The target is a DUF6916 domain-containing protein from Pseudoalteromonas phenolica.

Target sequence: MPENEQQEIGDINFAQSLIKLSLESLKPMEGNTIEITSLTSNQSFKAQIDEVVIGKTEGKRWESFVIYLDVCPKQDVVLTQGYYRVNFNELGIYDLFSSPNSETELEFCFNFDKKLRAEEKALKTS

Starting nanobody, numbered sequentially along the chain: DVQLVESGGGLVQPGGSLRLSCAASESSFTSYRSAWYRQGPGEQRELVAVILRNGDTYYADSVKGRFTISRDNAKNMVYLLMSNLRPEDTAVYYCNRRENIPWGQGTQVTVSS

Modelled complex:
């Protein structure tokens, strides 16, 4: 499995809730430009969300999706493997791990146990 | 599955020009990022040019100023205009998005005197 599919560990410290991030909530953001900060270099830059797709492990047990982003041109940013602070606007700000695919391309992979996620959703809405 | 068909390659003299075309079976293909790649004999496939969702472009240093990526969303086509071609541009050229669509057969470009 790709290293970014360790989202339970790579999504952050254990306290951060990812309940608002799903294929359904993120798909409408395709085309949006958002702000990202590399936590390795402390560089902030703008990136455009290109595509949000179902991930390879999606199925009965796992909720899986991937977000692909492109760094906007004319920015002096160096992409490295590590954590990024991603501002999804109304969905919130999250520290997410990425191994960049190229000098200008980021991806974030999510892989959630559906039972645990359903239990978390039930606690937050009841 | 999306199917990709590249065309427009051929034999050309150094300094010449070619326009490559990429047709996709999926009508929304050009609504996203598109890219051209190339693979020379015995080499790994390398990124050549990218057109982003908003129309911004990126180029490999080796082709900057000589190649232009473009697209026609109404026709669901992506193009690569190649000018001032050099022998080192000889390769099979492929289109894709992020190497995440099954590759087409590509189109051979050969630059030779």
């Amino acid at each position: 499995m790709p290293e970014n599919e360790q989202q339970e560990i790579g999504d952050i410290n254990f306290a951060q809730s990812l309940i608002k991030l799903s294929l359904e909530s993120l798909k409408p953001m395709e085309g949006n430009t958002i702000e990202i900060t590399s936590l390795t270099s402390n560089q902030s830059f703008k990136a455009q969300i290109d595509e949000v797709v179902i991930g390879k492990t999606e199925g009965k047990r796992w909720e899986s999706f991937v977000i692909y982003l492109d760094v906007c041109p004319k920015q002096d940013v160096v992409l490295t493997q590590g954590y990024y602070r991603v501002n999804f606007n109304e969905l919130g700000i999250y520290d997410l791990f990425s191994s960049p695919n190229s000098e200008t391309e980021l991806e974030f992979c999510f892989n959630f146990d559906k039972k645990l996620r359903a239990e978390e959703k039930a606690l937050k809405t009841s | 599955d999306v199917q990709l068909v590249e065309s427009g390659g051929g034999l050309v003299q150094p300094g010449g020009s070619l326009r490559l075309s990429c047709a996709a079976s999926e009508s929304s293909f050009t609504s996203y990022r598109s890219a051209w790649y190339r693979q020379g004999p015995g080499e790994q496939r390398e990124l050549v040019a990218v057109i982003l969702r908003n129309g911004d472009t990126y180029y490999a240093d080796s082709v900057k100023g000589r190649f232009t990526i473009s697209r026609d969303n109404a026709k669901n086509m992506v193009y690569l205009l190649m000018s001032n071609l050099r022998p080192e541009d000889t390769a099979v050229y492929y289109c894709n998005r992020r190497e995440n669509i099954p590759w087409g057969q590509g189109t051979q470009v050969t630059v030779s005197s």

All structures here are computed, not measured, and so is every verdict on whether a change strengthens, weakens or preserves binding.

## Candidate 1: D56S/R98K

D56S/R98K is predicted to bind more loosely than the baseline, which for now is the starting nanobody. In the baseline, Asp56 of CDR2 rests against target Pro73. Arg98 of CDR3 forms salt bridges with target Asp50, Asp70 and Glu105 and lies against Tyr68. Lysine keeps the charge but lacks the broad guanidinium group that can engage several carboxylates at once. That may be the cost, although the candidate has no reliable pose and either change could be responsible.

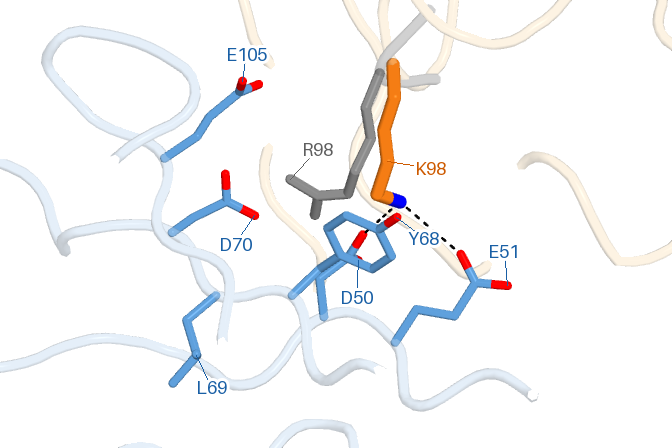
R98K beside target Asp50, Tyr68, Asp70 and Glu105, with the old side chain in gray, the new one in orange and target residues in blue. The close-ups each come from a single predicted structure, whose polar contacts are dashed; a bond that most other predictions lack is treated as absent in the text.

## Candidate 2: R33S/Y58F

For R33S/Y58F, the computed verdict is strongly detrimental. Arg33 in CDR1 pairs with target Asp70 and Glu105, while Tyr58 in CDR2 hydrogen-bonds to the target backbone at Val71 and Cys72. Serine removes the charge and phenylalanine removes the hydroxyl. No dependable complex emerges, plausibly because two polar anchors go together.

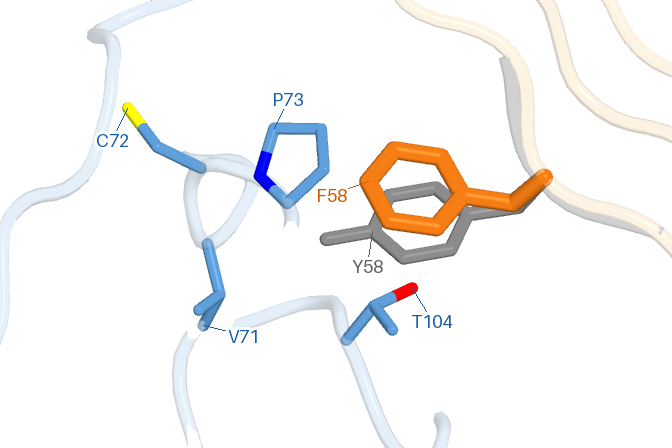
Y58F, laid onto the baseline pose, near target Val71, Cys72, Pro73 and Thr104.

## Candidate 3: R53K/Y58I

In the R53K/Y58I variant, predicted recognition of the target is much poorer, and the binding mode is uncertain. Arg53 of CDR2 bridges target Glu30 and Asp50 and also hydrogen-bonds to the Asp50 backbone, a network that lysine may struggle to span. Isoleucine at binder position 58 gives up both the hydroxyl and the ring that lies on target Pro73 and Thr104.

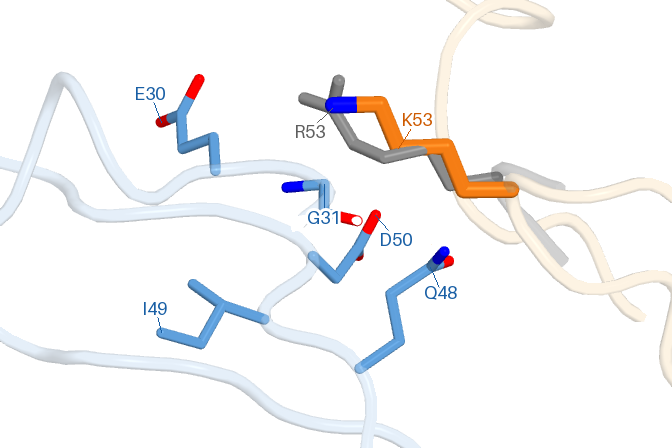
R53K with target Glu30, Gly31, Gln48 and Asp50.

## Candidate 4: Y32R/R98L

Under Y32R/R98L, the interface is expected to become far weaker. Tyr32 of CDR1 lies against target Asp50 and Glu51, so arginine looks like a reasonable substitute. Leucine at binder position 98, however, cannot make any of the three salt bridges held there. The new charge apparently does not replace the lost one, but without a trustworthy pose this remains an inference.

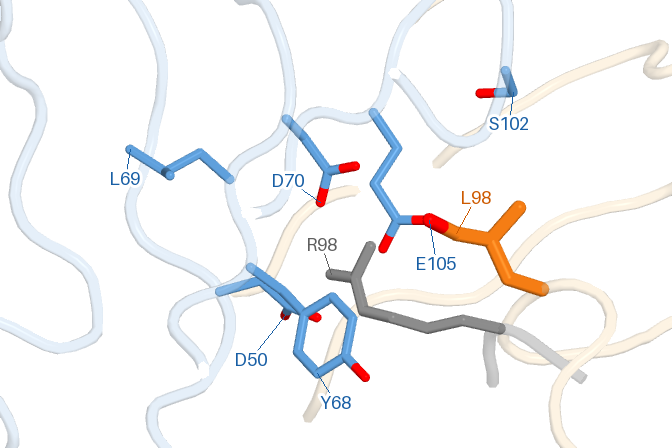
R98L among target Asp50, Tyr68, Asp70 and Glu105.

## Candidate 5: R33A/N54S

Applied to the baseline, R33A/N54S heavily disfavors predicted binding and leaves no well-defined complex. Alanine strips binder position 33 of its salt bridges to target Asp70 and Glu105. Asn54 in CDR2 touches target Gln48 and makes a backbone hydrogen bond with it, which serine could in principle retain. The lost charge is therefore the likelier cause.

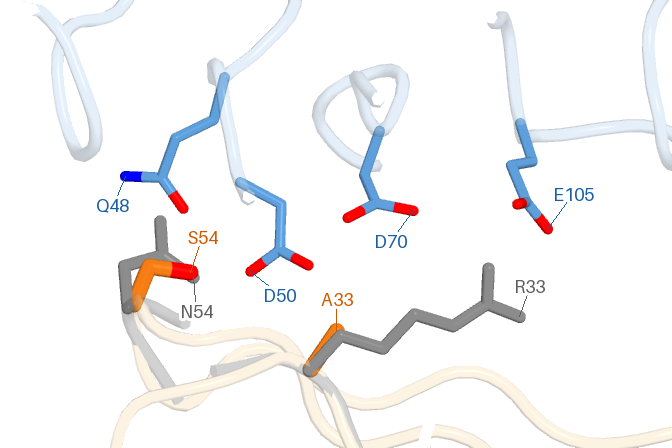
R33A/N54S, superimposed on the baseline pose, with target Gln48, Asp50, Asp70 and Glu105.

## Candidate 6: R33K/N100D

With R33K/N100D in place, modelled binding is stronger than for the baseline. Lys33 keeps both salt bridges and the backbone hydrogen bond to target Asp50, and now leans on Asp70 instead of Glu105. In CDR3, Asn100 only grazed target Glu51, and Asp100 only grazes Tyr68.

The neighbors also rearrange. Binder Arg98 trades target Asp50 and Asp70 for a salt bridge with Glu51, Arg53 gains a backbone hydrogen bond with target Gln48, and binder Glu99 meets target Asn101. The benefit may come from this redistribution of charged partners, and neither change can claim it alone. Both are carried forward.

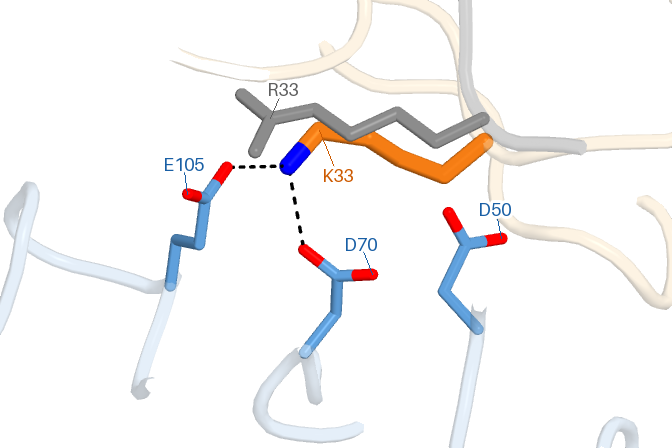
R33K facing target Asp50, Asp70 and Glu105.

## Candidate 7: K33N

K33N is predicted to bind much more loosely than the new baseline. Asparagine is polar, but it is short and neutral and cannot replace the salt bridges from Lys33 to target Asp70 and Glu105. This single change is enough to leave the pose unresolved, which suggests that the site needs a positive charge on a long side chain.

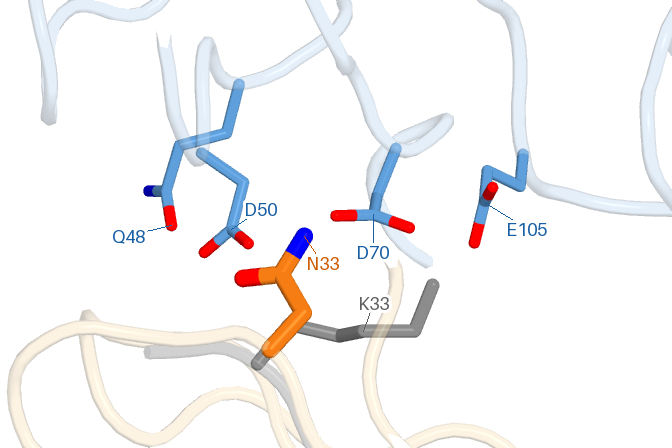
K33N, overlaid on the baseline pose, near target Asp50, Asp70 and Glu105.

## Candidate 8: T57I/I101L

The computed verdict on T57I/I101L is beneficial. Binder position 57 in CDR2 only brushes target Pro73 before and after, and position 101 in CDR3 has no lasting contact in either form. Their own contacts do not explain the gain. Elsewhere, binder Asn54 adds a hydrogen bond to target Gln48, and binder Glu99 moves from target Asn101 to Glu105, making a backbone hydrogen bond. The changes may act indirectly through loop shape, and both join the baseline.

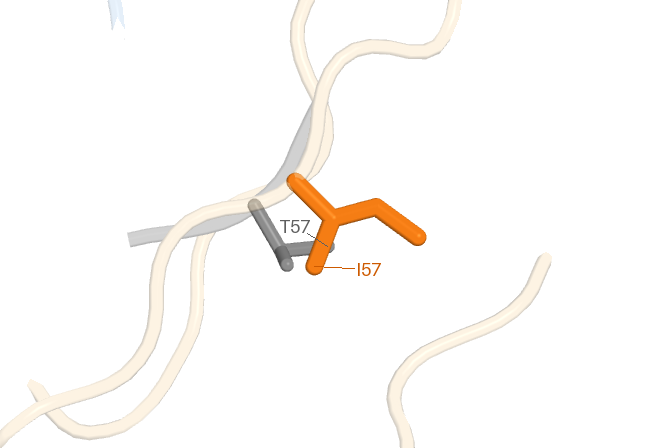
T57I, with no target residue close enough to be drawn.

## Candidate 9: L52Y/R98L

In the L52Y/R98L variant, modelled recognition is far poorer, with no credible placement on the target. Leu52 of CDR2 sits against target Gln48 and Asp70, where a tyrosine ring may be too bulky. Leucine at binder position 98 also forfeits the salt bridge with target Glu51. R98L has now appeared in two large losses, though with a partner each time.

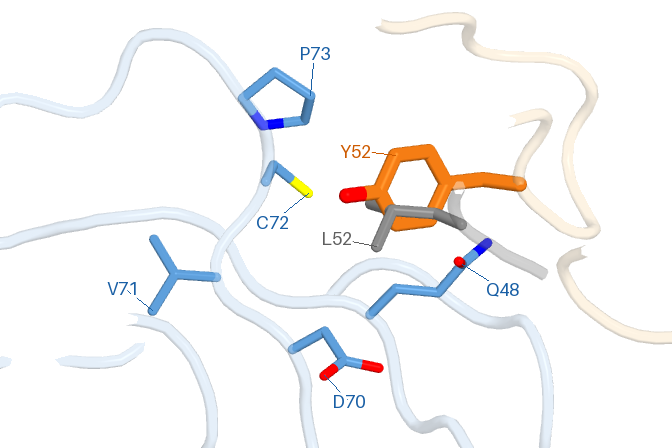
L52Y next to target Gln48, Asp70 and Cys72.

## Candidate 10: D100M

Under D100M, the interface is expected to weaken greatly. Binder Asp100 lies near target Glu107, so removing its negative charge might seem helpful. Yet Met100 finds no stable contact, and the adjacent Glu99 loses its packing and backbone hydrogen bond with target Glu105. Aspartate may help hold CDR3 in a useful shape, which would outweigh the nearby like charge.

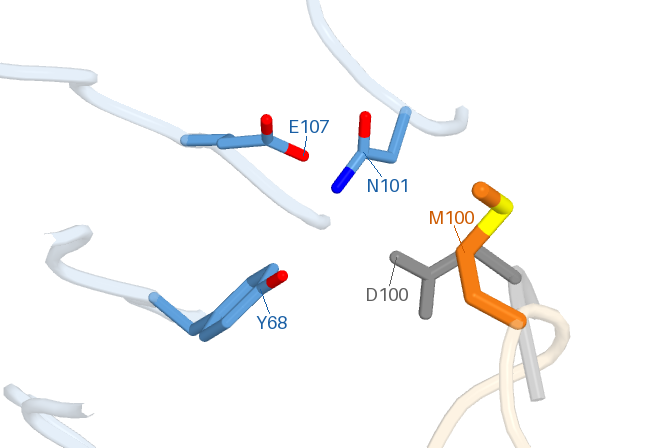
D100M with target Tyr68, Asn101 and Glu107.

## Candidate 11: R53K/R98Q

Applied to the baseline, R53K/R98Q strongly disfavors binding in the prediction, and the pose becomes unreliable. Binder Arg53 holds a salt bridge with target Glu30 and hydrogen bonds involving Gln48 and Asp50, and lysine offers fewer donors for such a network. Glutamine at binder position 98 can hydrogen-bond, but has no charge to pair with target Glu51. Either loss could matter.

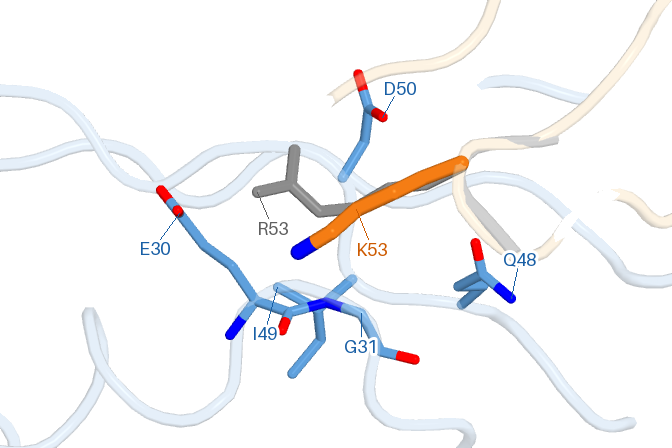
R53K, placed on the baseline pose, with target Glu30, Gly31, Gln48 and Asp50.

## Candidate 12: Y32K/E99R

With Y32K/E99R in place, computed binding is weaker than for the baseline. Lys32 gains a salt bridge with target Glu51 but loses the tyrosine's contact with Asp50. Arg99 removes a like-charge pairing with target Glu105, keeps the backbone hydrogen bond to it, and shifts its packing to Ser102. The charges look better matched, so lost packing may be the explanation. An acidic surface does not reward every added positive charge.

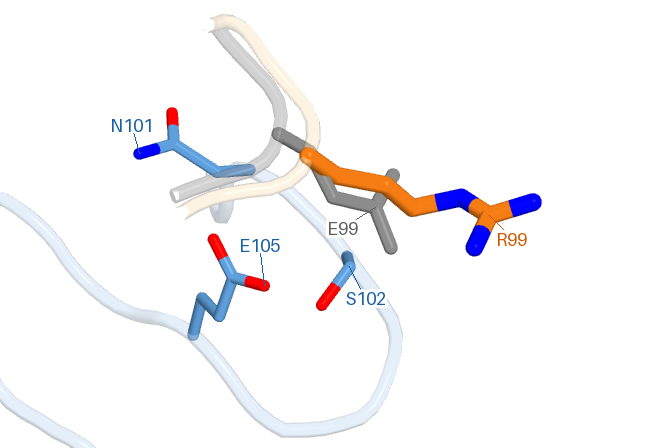
E99R near target Asn101, Ser102 and Glu105.

## Candidate 13: E99D

E99D is predicted to be a looser binder than the baseline. Aspartate, one methylene shorter, remains close to the negative charge of target Glu105 but loses the packing and backbone hydrogen bond that Glu99 made there. It seems to keep the electrostatic cost without the compensating contacts.

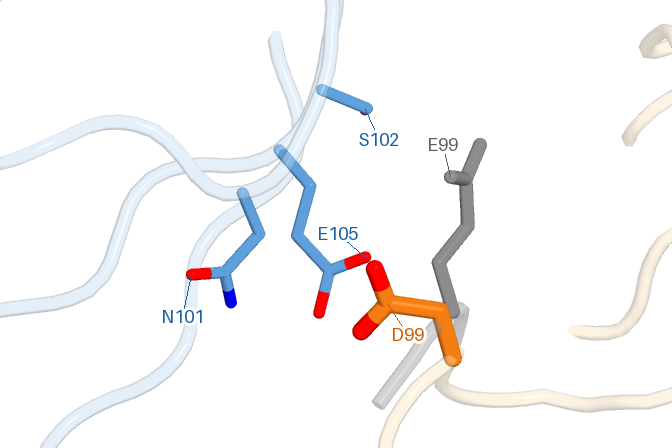
E99D alongside target Asn101, Ser102 and Glu105.

## Candidate 14: K33R/N54K

For K33R/N54K, the modelled effect is severely detrimental. Arg33 retains the salt bridges to target Asp70 and Glu105 and packs more widely. Lys54 reaches target Gly31 and keeps the backbone hydrogen bond with Gln48, but loses the second hydrogen bond and finds no acidic partner. Binder Tyr58 gains contact with target Thr104, while binder Glu99 loses its hold on Glu105. These modest shifts do not readily account for so large a drop.

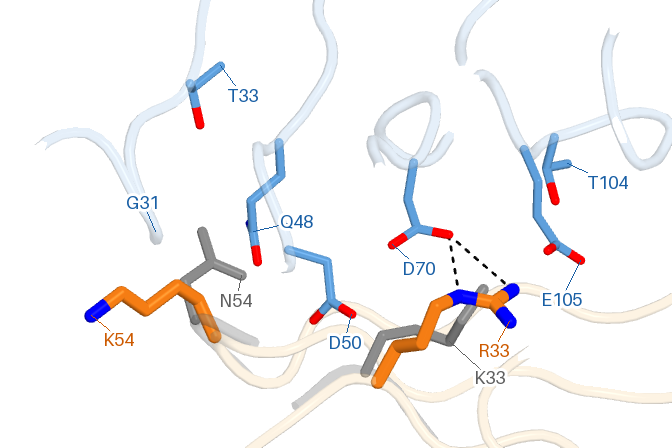
K33R/N54K with target Gly31, Gln48, Asp50, Asp70 and Glu105.

## Candidate 15: Y32W/R97Q

In the Y32W/R97Q variant, recognition is predicted to be much poorer. Tyr32 rested on target Asp50 and Glu51, whereas the larger tryptophan only skims Asp50. Arg97 in CDR3 formed a salt bridge with target Glu51, and glutamine makes no persistent contact. Both positions thus let go of Glu51, which probably explains the loss.

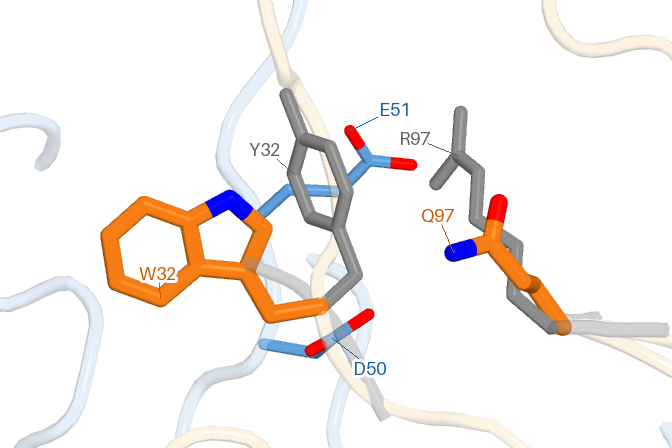
Y32W/R97Q beside target Asp50 and Glu51.

## Candidate 16: N54T/I57M

Under N54T/I57M, the computed interface becomes weaker. Thr54 reproduces the asparagine's contacts with target Gln48, and Met57 stays at the fringe of target Pro73, as isoleucine did. The only loss is the packing of binder Arg53 on target Asp50, so the contacts offer little explanation.

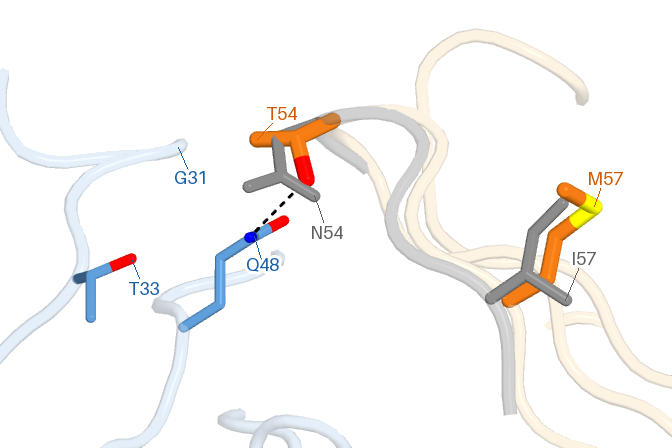
N54T/I57M, with target Gly31, Thr33 and Gln48.

## Candidate 17: L52I

Applied to the baseline, L52I favors predicted binding. Isoleucine keeps the contacts with target Gln48 and Asp70 and adds one with Cys72. Its volume matches that of leucine, so the earlier branch point probably gives a better fit.

Nearby, binder Arg53 exchanges packing on target Asp50 for a salt bridge, and Tyr58 settles on target Thr104. Binder Glu99 regains target Asn101. The second hydrogen bond from Asn54 to target Gln48 and the backbone bond from Glu99 to target Glu105 both disappear, so neither appears essential. L52I enters the baseline.

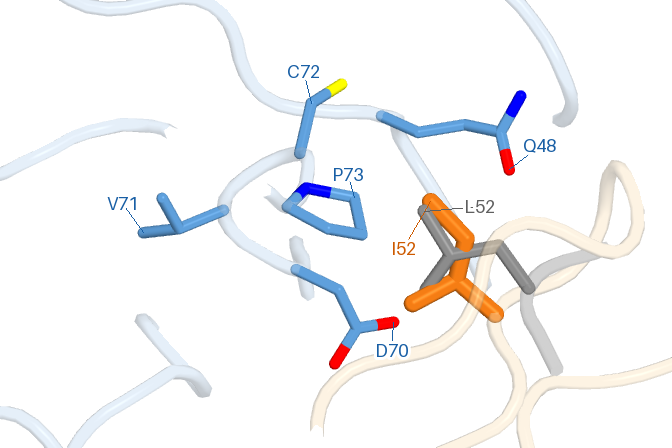
L52I with target Gln48, Asp70 and Cys72.

## Candidate 18: K33M

With K33M in place, binding is expected to be far weaker than for the baseline, and no convincing pose is found. Methionine approximates the length and flexibility of lysine but cannot form salt bridges with target Asp70 and Glu105. Together with the serine, alanine and asparagine variants, this points to charge as the key property at binder position 33.

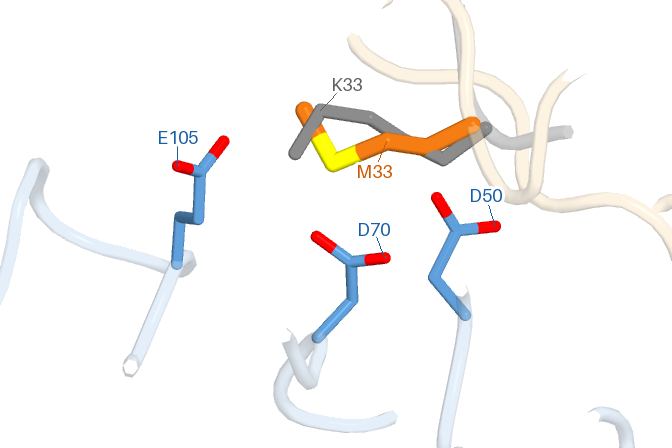
K33M, set onto the baseline pose, near target Asp50, Asp70 and Glu105.

## Candidate 19: N54S

N54S is predicted to be on par with the baseline. Serine keeps the backbone hydrogen bond with target Gln48 and trades the asparagine's packing for another hydrogen bond, apparently an even exchange. This tolerance supports the suspicion that R33A caused the loss in candidate 5, although the background differs. The baseline keeps Asn54.

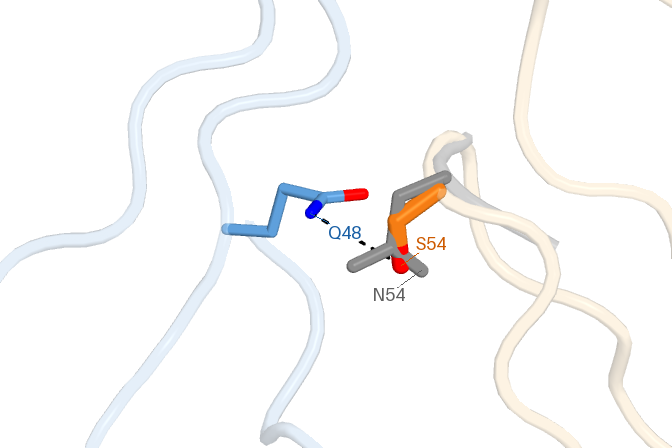
N54S next to target Gln48.

## What the target wants

The best design is candidate 17, which carries R33K/L52I/T57I/N100D/I101L. It has a confidently modelled interface and is predicted to bind far better than the starting nanobody.

Final sequence: DVQLVESGGGLVQPGGSLRLSCAASESSFTSYKSAWYRQGPGEQRELVAVIIRNGDIYYADSVKGRFTISRDNAKNMVYLLMSNLRPEDTAVYYCNRREDLPWGQGTQVTVSS

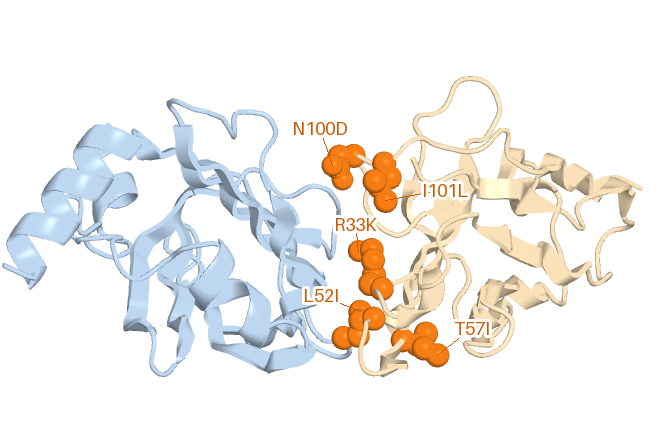
The whole final complex, with the target in pale blue, the binder in pale orange and the side chains that differ from the start as orange spheres.

The predictions favor well-placed positive charges against the target's acidic strands and neighboring loops. The clearest need is at binder position 33, where lysine pairs with target Asp70 and Glu105. Arginine makes the same bridges, but every neutral replacement comes with a large predicted loss. Arginine is also favored at binder position 53, facing target Glu30 and Asp50, and at 97 and 98, facing Glu51, although these three were only changed in pairs.

Around these charges, shape matters. The predictions favor isoleucine at binder position 52, against target Gln48, Asp70 and Cys72, and a small polar residue, asparagine or serine, at 54. Paired changes give more tentative support for tyrosines at 32 and 58. In CDR3, Glu99 is preferred to aspartate, and Asp100, which ends up hydrogen-bonded to target Tyr68, is preferred to methionine. Ile57 and Leu101 help as a pair, probably indirectly.

The predictions argue against neutralizing the basic anchors, placing larger rings at binder positions 32 or 52, and adding positive charge or removing negative charge simply because the target is acidic.